The target was an Ig-like domain-containing protein from Acanthochromis polyacanthus.

Target sequence: AQVSDVHAQTMIGVEKITADLGENVSLPCKAPNNNKTITAVEWSRPDQDPDYVLFYQDGYIHPHNQHPSYQHRVDLQDKELRDGNFSLILKNVTKEDTGRYKCYVYETGKTIELISIIDLEVHGEFVLRVQFVCHSAM

Starting minibinder sequence: SREEAIKLAKEAVEFYKAEDVSVIEEKMESFERKLEEFSPEDRRFILEFAIRSLEKRLQSSSISSSSKRAIRFLIAKLYTLLEALQ

Computed backbone of the complex, before any changes:
Amino acid sequence: AQVSDVHAQTMIGVEKITADLGENVSLPCKAPNNNKTITAVEWSRPDQDPDYVLFYQDGYIHPHNQHPSYQHRVDLQDKELRDGNFSLILKNVTKEDTGRYKCYVYETGKTIELISIIDLEVHGEFVLRVQFVCHSAM
Amino acid sequence: SREEAIKLAKEAVEFYKAEDVSVIEEKMESFERKLEEFSPEDRRFILEFAIRSLEKRLQSSSISSSSKRAIRFLIAKLYTLLEALQ
């Protein structure tokens, strides 16, 4: 099981999330408003080139300029965007996925807004997860 | 007219400099109306020209992070229009 985490609140702060190697993880990003005026969502890692993890616009995840390491491994939690939930689903995490992720929303009538900053740490040990007590690697 | 098509494409390439969603969207609305005055073949040319030009700018080592985000927003809008020609 994944380490229990506090999902991103509506605060502007860095949320820290841990995951075990090979797990799927959700990186929270929730807009304070209903998504009716949001036209695009971007998840990025500023320390990478290209720095796009996922770009979603007009009902599609656009693969153009996506960093190759995320190809086929990322999705949005709710592509219908009914409740403003732009959380990133990152599948089969590796140690190279450790880093800082930023979620930006593109909203009509506003400048591009940073909503969420997540520090993801991927643990590489097989014997332990989050102090779920000791057990062997898989 | 090829000259008019190139002029419109070059105009579109500059939209990202506003770095503001509302301004880019307004410019895109006007651009879409101008595209309607061209044949489907010329519309495809205009869109592909603009996209290629913007992709080259994304590869520039001097491009700022805010410009990159604006360019990505614009490229996605242009691709949506290009796919609608299919």
């Amino acid at each position: 099981a994944q380490v229990s985490d506090v999902h991103a609140q509506t605060m502007i702060g860095v949320e820290k999330i841990t995951a075990d190697l090979g797990e799927n993880v959700s990186l929270p990003c929730k807009a304070p408003n209903n998504n009716k005026t949001i036209t695009a969502v971007e998840w990025s890692r500023p320390d990478q080139d290209p720095d796009y993890v996922l770009f979603y616009q007009d009902g599609y995840i656009h693969p153009h300029n996506q960093h190759p390491s995320y190809q086929h491994r990322v999705d949005l939690q709710d592509k219908e965007l009914r409740d403003g939930n732009f959380s990133l689903i990152l599948k089969n995490v590796t140690k190279e996925d450790t880093g800082r992720y930023k979620c930006y929303v593109y909203e009509t009538g506003k400048t591009i807004e940073l909503i969420s900053i997540i520090d993801l740490e991927v643990h590489g040990e097989f014997v332990l997860r989050v102090q779920f007590v000791c057990h062997s690697a898989m | 007219s090829r000259e008019e098509a190139i002029k419109l494409a070059k105009e579109a390439v500059e939209f990202y400099k506003a770095e503001d969603v509302s301004v880019i969207e307004e410019k895109m609305e006007s651009f879409e109306r101008k595209l309607e005055e061209f044949s489907p073949e010329d519309r495809r040319f205009i869109l592909e020209f603009a996209i290629r030009s913007l992709e080259k700018r994304l590869q520039s080592s001097s491009i700022s992070s805010s410009s990159k985000r604006a360019i990505r927003f614009l490229i996605a809008k242009l691709y949506t229009l290009l796919e609608a020609l299919q």

All structures and binding effects here are model predictions, and experiments might show something different.

The first mutant carried Q59R, in helix 3 of the binder. After this edit, the binder showed a predicted gain in affinity over the starting design. Neither the glutamine nor the arginine held a lasting contact with the target, so the contacts did not explain the gain. This mutant became the template, the best design so far and the base for further edits.

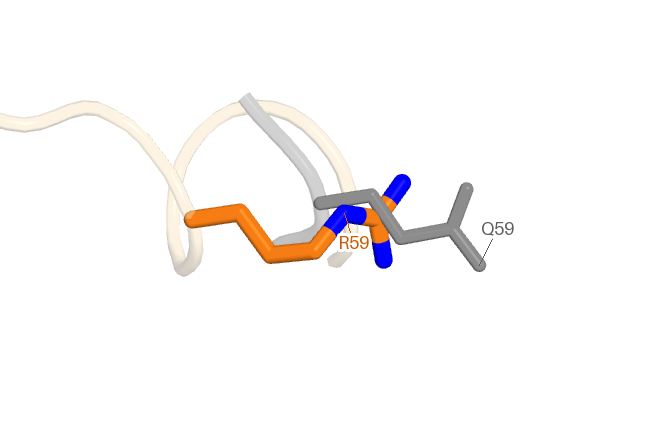
Q59R, with no target residue near enough to draw, in the close-up colours of gray for the old side chain, orange for the new and blue for the target. Each close-up shows one of several predicted models, with close polar atoms joined by dashes; the text goes by what most predictions agree on, which may be fewer bonds.

As long as A70M was included, the binder was predicted to outbind the template. In helix 4, methionine only grazed target I112, as alanine had. Binder E25 gained a hydrogen bond to target T39 and binder F73 settled against the same threonine, while binder V21 eased off target E107. The benefit may have come from this shift in seating. A70M was kept.

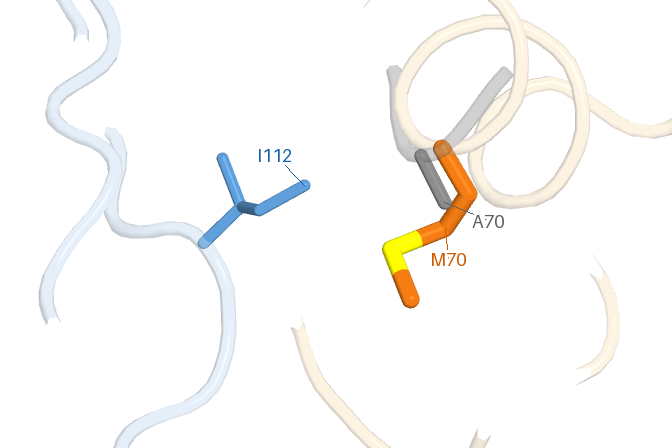
A70M beside target I112.

Checked R44K, L58M and A76G together in silico; they looked like a binder upgrade. In helix 3, position 44 stayed off the target and position 58 still just brushed target N65. In helix 4, A76 had rested against target F55, Q57 and H62, whereas glycine only skimmed Q57, D58 and H62. Binder T80 gained a hydrogen bond to target Y60, and binder F73 left target F55. Removing the methyl group perhaps let the helix settle differently, but no edit was isolated. All three entered the template.

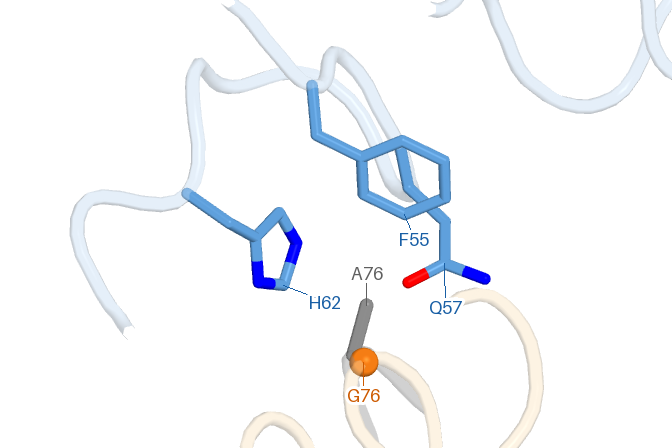
A76G with target F55, Q57 and H62.

For predicted binding to the target, the combination of V21W, E25H and F73L was very harmful. In helix 2, tryptophan made only glancing contacts, like the valine before it, and histidine lost the hydrogen bond to target T39. In helix 4, F73 had lain against target T39, A40, Q57 and Y106. Leucine kept Y106 and the backbone hydrogen bond to Q57 and reached F55, but gave up T39 and A40, possibly for want of a broad, flat ring. The blame could not be divided, and the template stood.

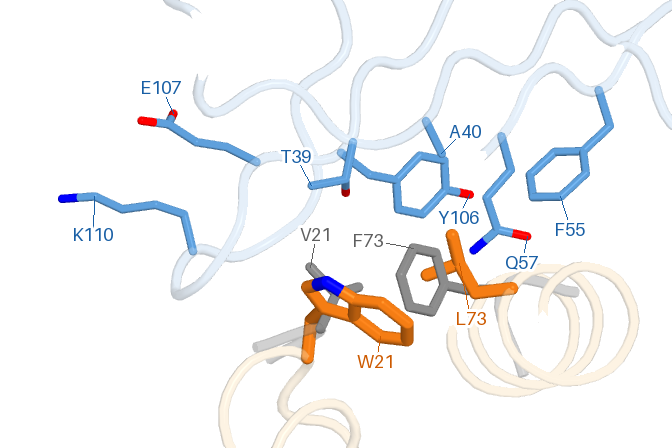
F73L and V21W among target T39, A40, F55, Q57, Y106, E107 and K110.

Note: I75V with Y79L, both in helix 4, was expected to weaken the complex with the target. The light touch at position 75 moved from target N65 to H64. Leucine at 79 still leaned on target H64, and binder E55 gained a hydrogen bond to that histidine. The contacts gave no clear cause, though an aromatic ring may suit a histidine neighbour better than leucine does. Neither edit was kept.

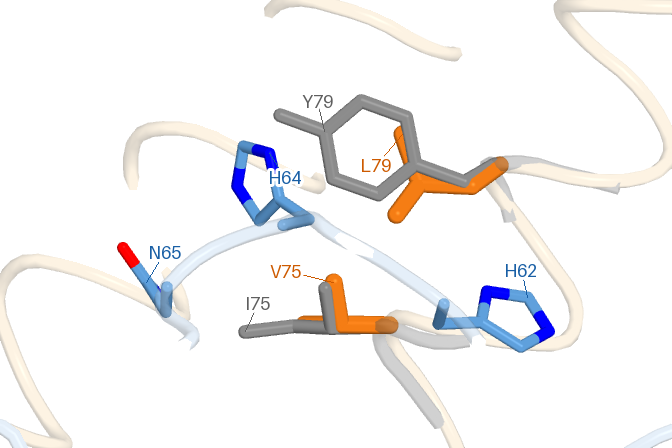
Y79L and I75V near target H62, H64 and N65.

Here's what E25Y did to this binder: it lowered predicted affinity. Tyrosine lay against target T39 and T108 but did not reproduce the glutamate's hydrogen bond to T39. Binder S22, F73 and T80 also lost packing against target T108, T39 and D58, respectively. A carboxylate accepting a bond from the threonine hydroxyl seemed worth more than added bulk, and E25 stayed.

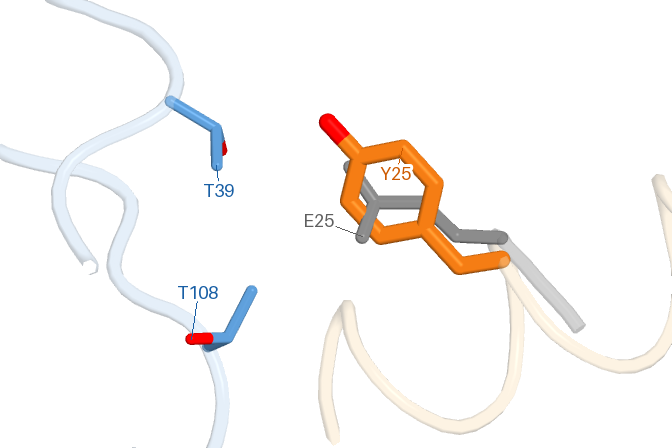
E25Y with target T39 and T108.

After R72K, K77E and Y79W, all in helix 4, the binder showed a predicted loss in affinity relative to the template. Lysine at 72 preserved the salt bridges to target E42 and D51, and tryptophan at 79 added target H62 to its contact with H64. Glutamate at 77 hydrogen-bonded to target Q57, but replaced a salt bridge to target D58 with two negative charges close together. That repulsion was the likeliest cause, although it was not tested alone. The mutant was dropped.

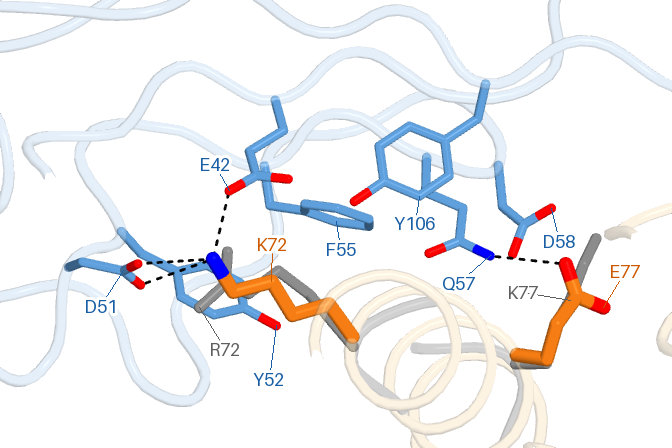
R72K and K77E with target E42, D51, Y52, F55, Q57 and D58.

As long as R69W was included, the binder was predicted to underperform the template by a wide margin. This helix 4 arginine had stretched across target E42, Y104, Y106 and I112, hydrogen-bonding to Y104 and, through a backbone bond, to Y106. Tryptophan retained only the packing with Y106 and I112, and binder S22 and E25 lost their holds on target T108 and T39. The site appeared to prefer a long, flexible cation that could lie along tyrosine rings near an acid. R69 stayed.

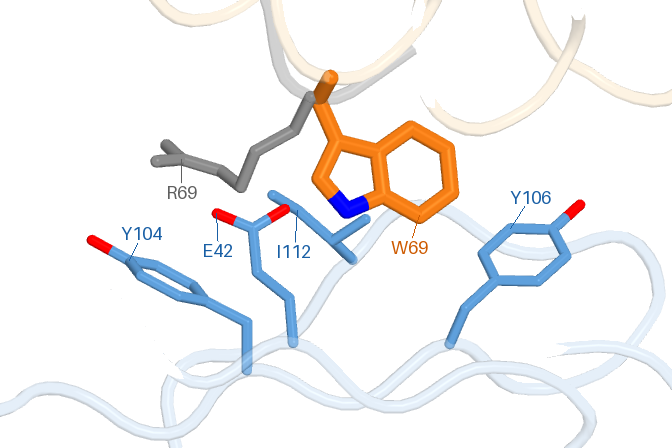
R69W against target E42, Y104, Y106 and I112.

Checked E25S with Y79Q in silico; the pair looked like a binder downgrade. Serine, probably too short to reach, lost the hydrogen bond to target T39. Glutamine only brushed target H62 and H64, where tyrosine had sat firmly against H64. Binder K77 also lost its backbone hydrogen bond to target Q57. New bonds from binder S22 and E55 to target G109 and H64 apparently did not compensate, and the pair was set aside.

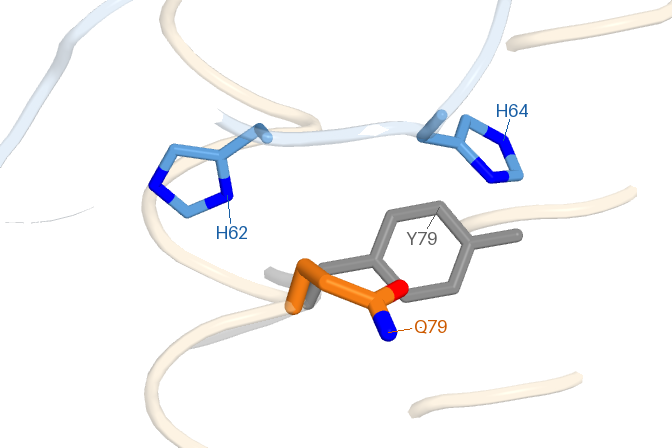
Y79Q near target H62 and H64.

For predicted binding to the target, A12I was essentially inconsequential. This helix 1 position did not engage the target as either alanine or isoleucine, so the extra hydrophobic bulk had nothing there to meet. The template kept A12.

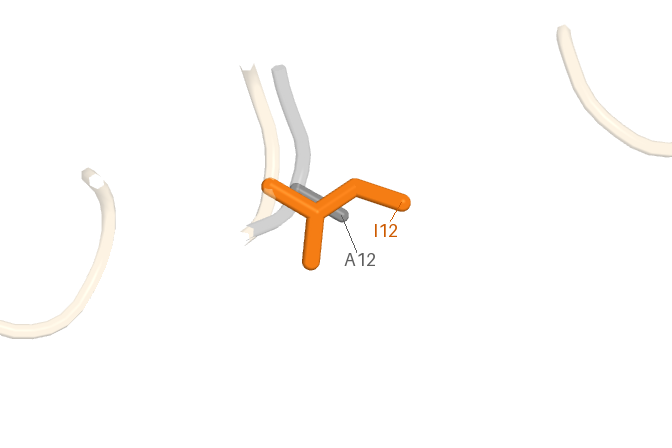
A12I, with no target residue close enough to draw.

Note: E55P with R59I was expected to weaken the complex. Proline lost the glutamate's hydrogen bond to target N65 and, lacking a backbone NH, may also have distorted helix 3. Position 59 stayed clear of the target, but the edit removed the arginine that had helped earlier. Either change could have mattered, and neither was kept.

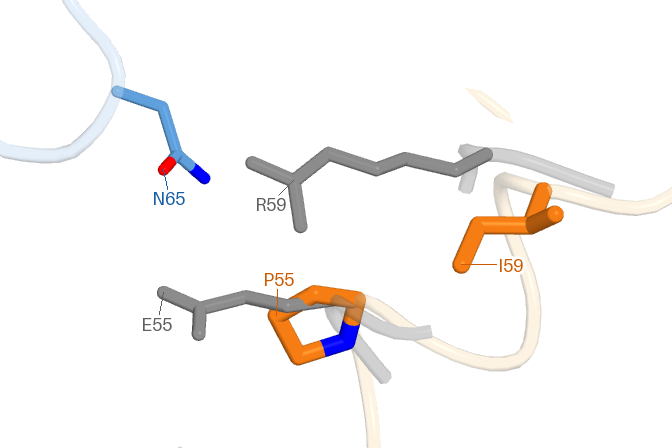
E55P and R59I, with target N65.

Here's what D20N, F73W and E83D did to this binder: they sharply lowered predicted affinity. Loop residue D20 had nestled against target G109, while asparagine only skirted G109 and K110. Tryptophan at 73 hydrogen-bonded to target T39 and reached F55, but lost packing with T39, A40 and Q57, and binder E25 lost its own bond to T39. In helix 4, the shorter D83 gave up a faint contact with target H64. With several contacts loosened at once, no single cause could be assigned. The template was unchanged.

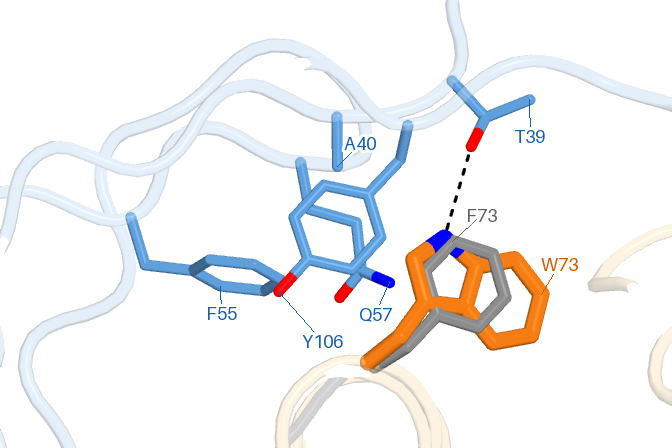
F73W with target T39, A40, F55, Q57 and Y106.

After K68R, R69L and F73R, the binder showed a large predicted loss in affinity. The mutant could not be placed reliably on the target, so its contacts were unknown. In the template, K68 formed a salt bridge with target D51, while R69 and F73 both lay against target Y106. Stripping the charge from 69 and putting one at the largely nonpolar site of 73 plausibly undid the centre of helix 4's grip. The edits were discarded.

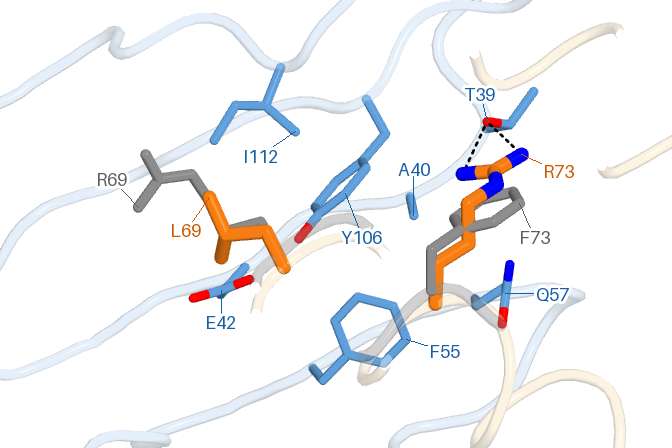
R69L and F73R with target T39, A40, E42, F55, Q57, Y106 and I112.

As long as M58K, S66E and I75T were included, the binder was predicted to outbind the template. Lysine at 58 brushed target N65 as methionine had. In helix 4, glutamate at 66 came just within reach of target I112, and threonine at 75 withdrew from target N65. Such faint contacts did not explain the gain, though more polar residues may have suited the rim of the interface. This mutant became the template.

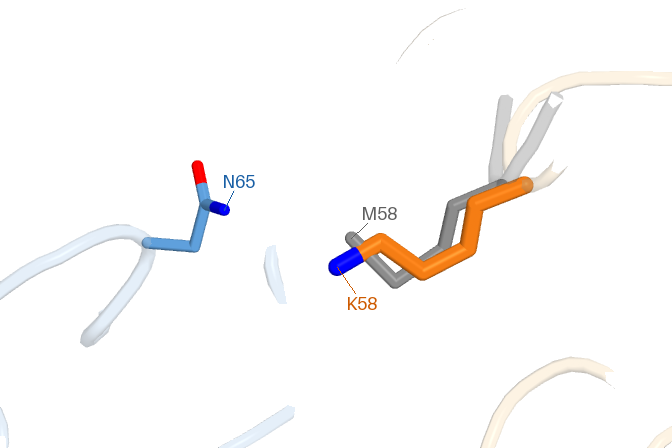
M58K beside target N65.

Checked F73W alone in silico; it looked like a binder downgrade. Tryptophan kept its packing with target T39 and Y106 and the backbone hydrogen bond to Q57, but no longer lay against A40 or Q57. It again hydrogen-bonded to target T39 while binder E25 lost that partner. Together with the leucine mutant, this suggested that phenylalanine fitted the site in both size and shape. F73 stayed.

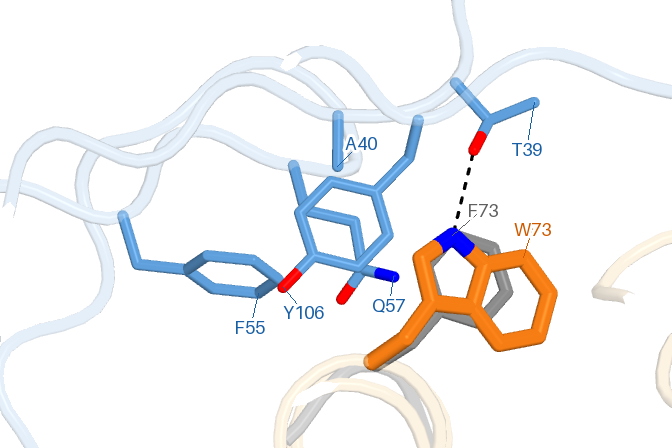
F73W among target T39, A40, F55, Q57 and Y106.

For predicted binding to the target, V21A was harmful. Valine had lightly touched target T39, Y106, E107 and T108, whereas alanine skimmed T39, E107 and K110. Binder R69 lost a salt bridge to target E42, though it gained a backbone hydrogen bond to Y106. Both alanine and the earlier tryptophan lost touch with Y106 and T108, so a medium, branched side chain may have fitted best. V21 was retained.

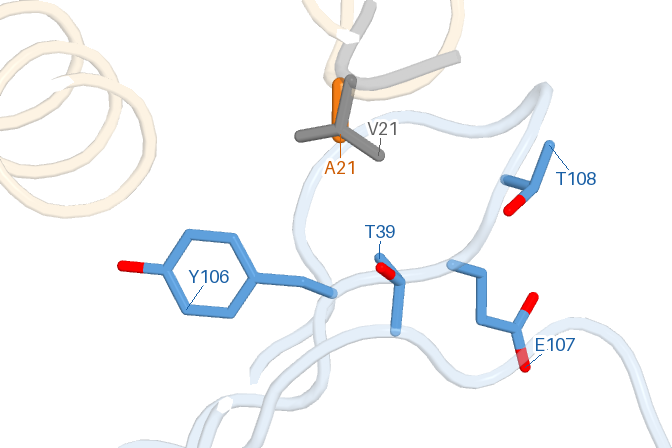
V21A near target T39, Y106, E107 and T108.

Note: E55D with E83R was expected to strengthen the complex. The shorter acid at 55 traded a hydrogen bond to target N65 for one to H64, and also rested against that ring. Arginine at 83 gave up the glutamate's hydrogen bond to target H64 and lay against Y60, a pairing that suits a flat, cationic group. Binder I51 now met target H64, and binder K58 met target P50 and hydrogen-bonded to N65. The closer fit of helix 3 may have outweighed the loss of binder R69's salt bridge to target E42. Both edits were carried forward, their separate shares unknown.

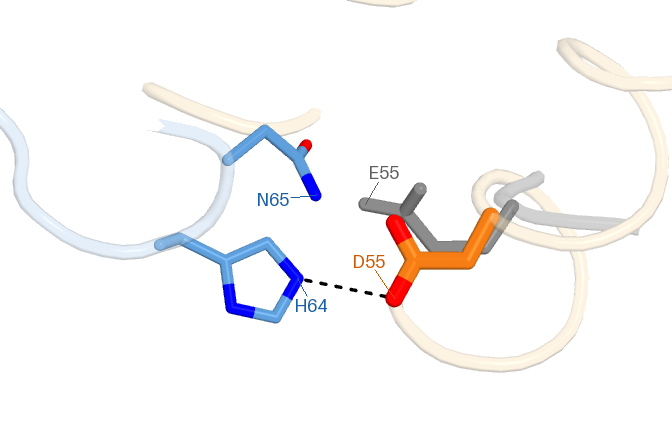
E55D with target H64 and N65.

Here's what G76R, T80Y and R83L, all in helix 4, did to this binder: they greatly lowered predicted affinity. No trustworthy bound arrangement emerged. In the template, G76 sat just off target Q57, D58, Y60 and H62, T80 hydrogen-bonded to D58 and Y60, and R83 lay against Y60. Large side chains at 76 and 80 probably crowded this close approach, and leucine removed the cation beside the ring. None was kept.

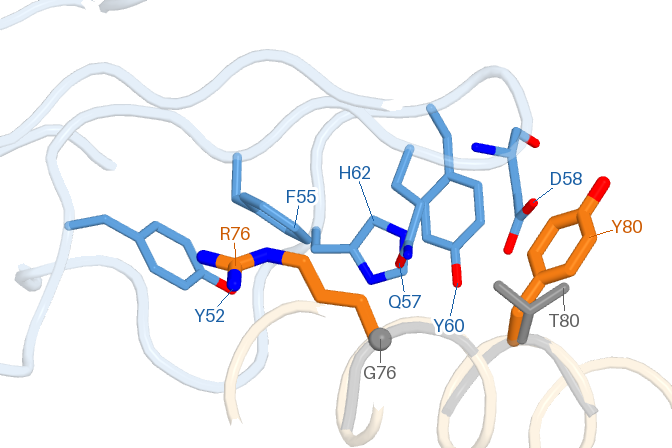
G76R and T80Y laid onto the template's pose, with target Y52, F55, Q57, D58, Y60 and H62.

After R69H and Y79L, the binder showed a large predicted loss in affinity. Histidine kept the packing with target Y104, Y106 and I112 and even added hydrogen bonds to E42 and Y106, so its contacts did not explain the drop, although it lacked arginine's reach and dependable charge. Leucine retained target H64 but lost the tyrosine's contacts with Y60 and P63. Binder K58 and R59 also pulled away from target P50, and K58 lost its bond to N65. The template stood.

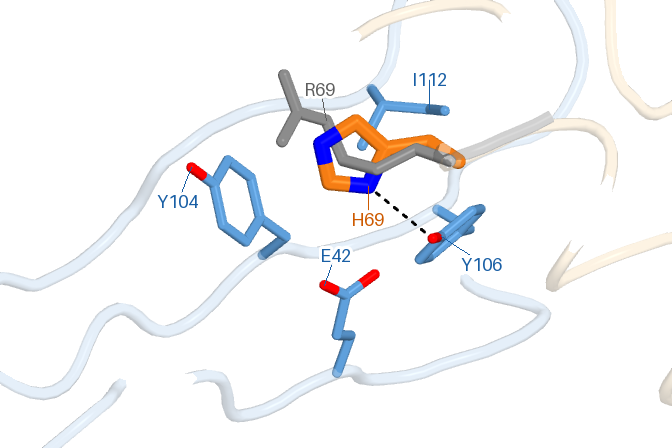
R69H with target E42, Y104, Y106 and I112.

The best design overall was the mutant that added E55D and E83R. It differed from the start by R44K, E55D, L58K, Q59R, S66E, A70M, I75T, A76G and E83R. It was predicted to bind far better than the starting design, and its interface was modelled with confidence.

Final sequence: SREEAIKLAKEAVEFYKAEDVSVIEEKMESFERKLEEFSPEDRKFILEFAIRSLDKRKRSSSISSESKRMIRFLTGKLYTLLRALQ

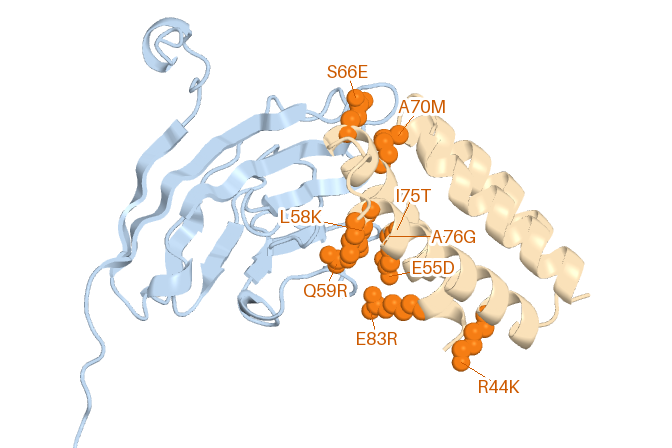
The final complex, with the target pale blue, the binder pale orange and side chains that differ from the start as orange spheres.

The predictions favored a binder anchored by helix 4, with arginine at 69 along target Y104, Y106 and I112, and phenylalanine at 73 against target T39, A40, Q57 and Y106. Positive side chains answered the target's acids: in the final model, binder R59 paired with D51, K68 with D49, R72 with E42 and D49, and K77 with D58. Near the target loop from Q57 to N65, the preferred set was glycine at 76, tyrosine at 79, a small hydrogen-bonding threonine at 80 and arginine at 83, with binder I51 and D55 on target H64 and binder K58 on target N65. Most of those preferences rested on combined edits. In helix 2, single edits supported valine at 21 and a glutamate at 25 able to bond to target T39.

The predictions disfavored replacing R69 or F73, even with residues that made new hydrogen bonds, as well as shrinking V21 or losing the carboxylate at 25. Less certainly, they argued against an acid at 77 facing target D58, proline at 55, substitutes for Y79, and bulk at 76 and 80.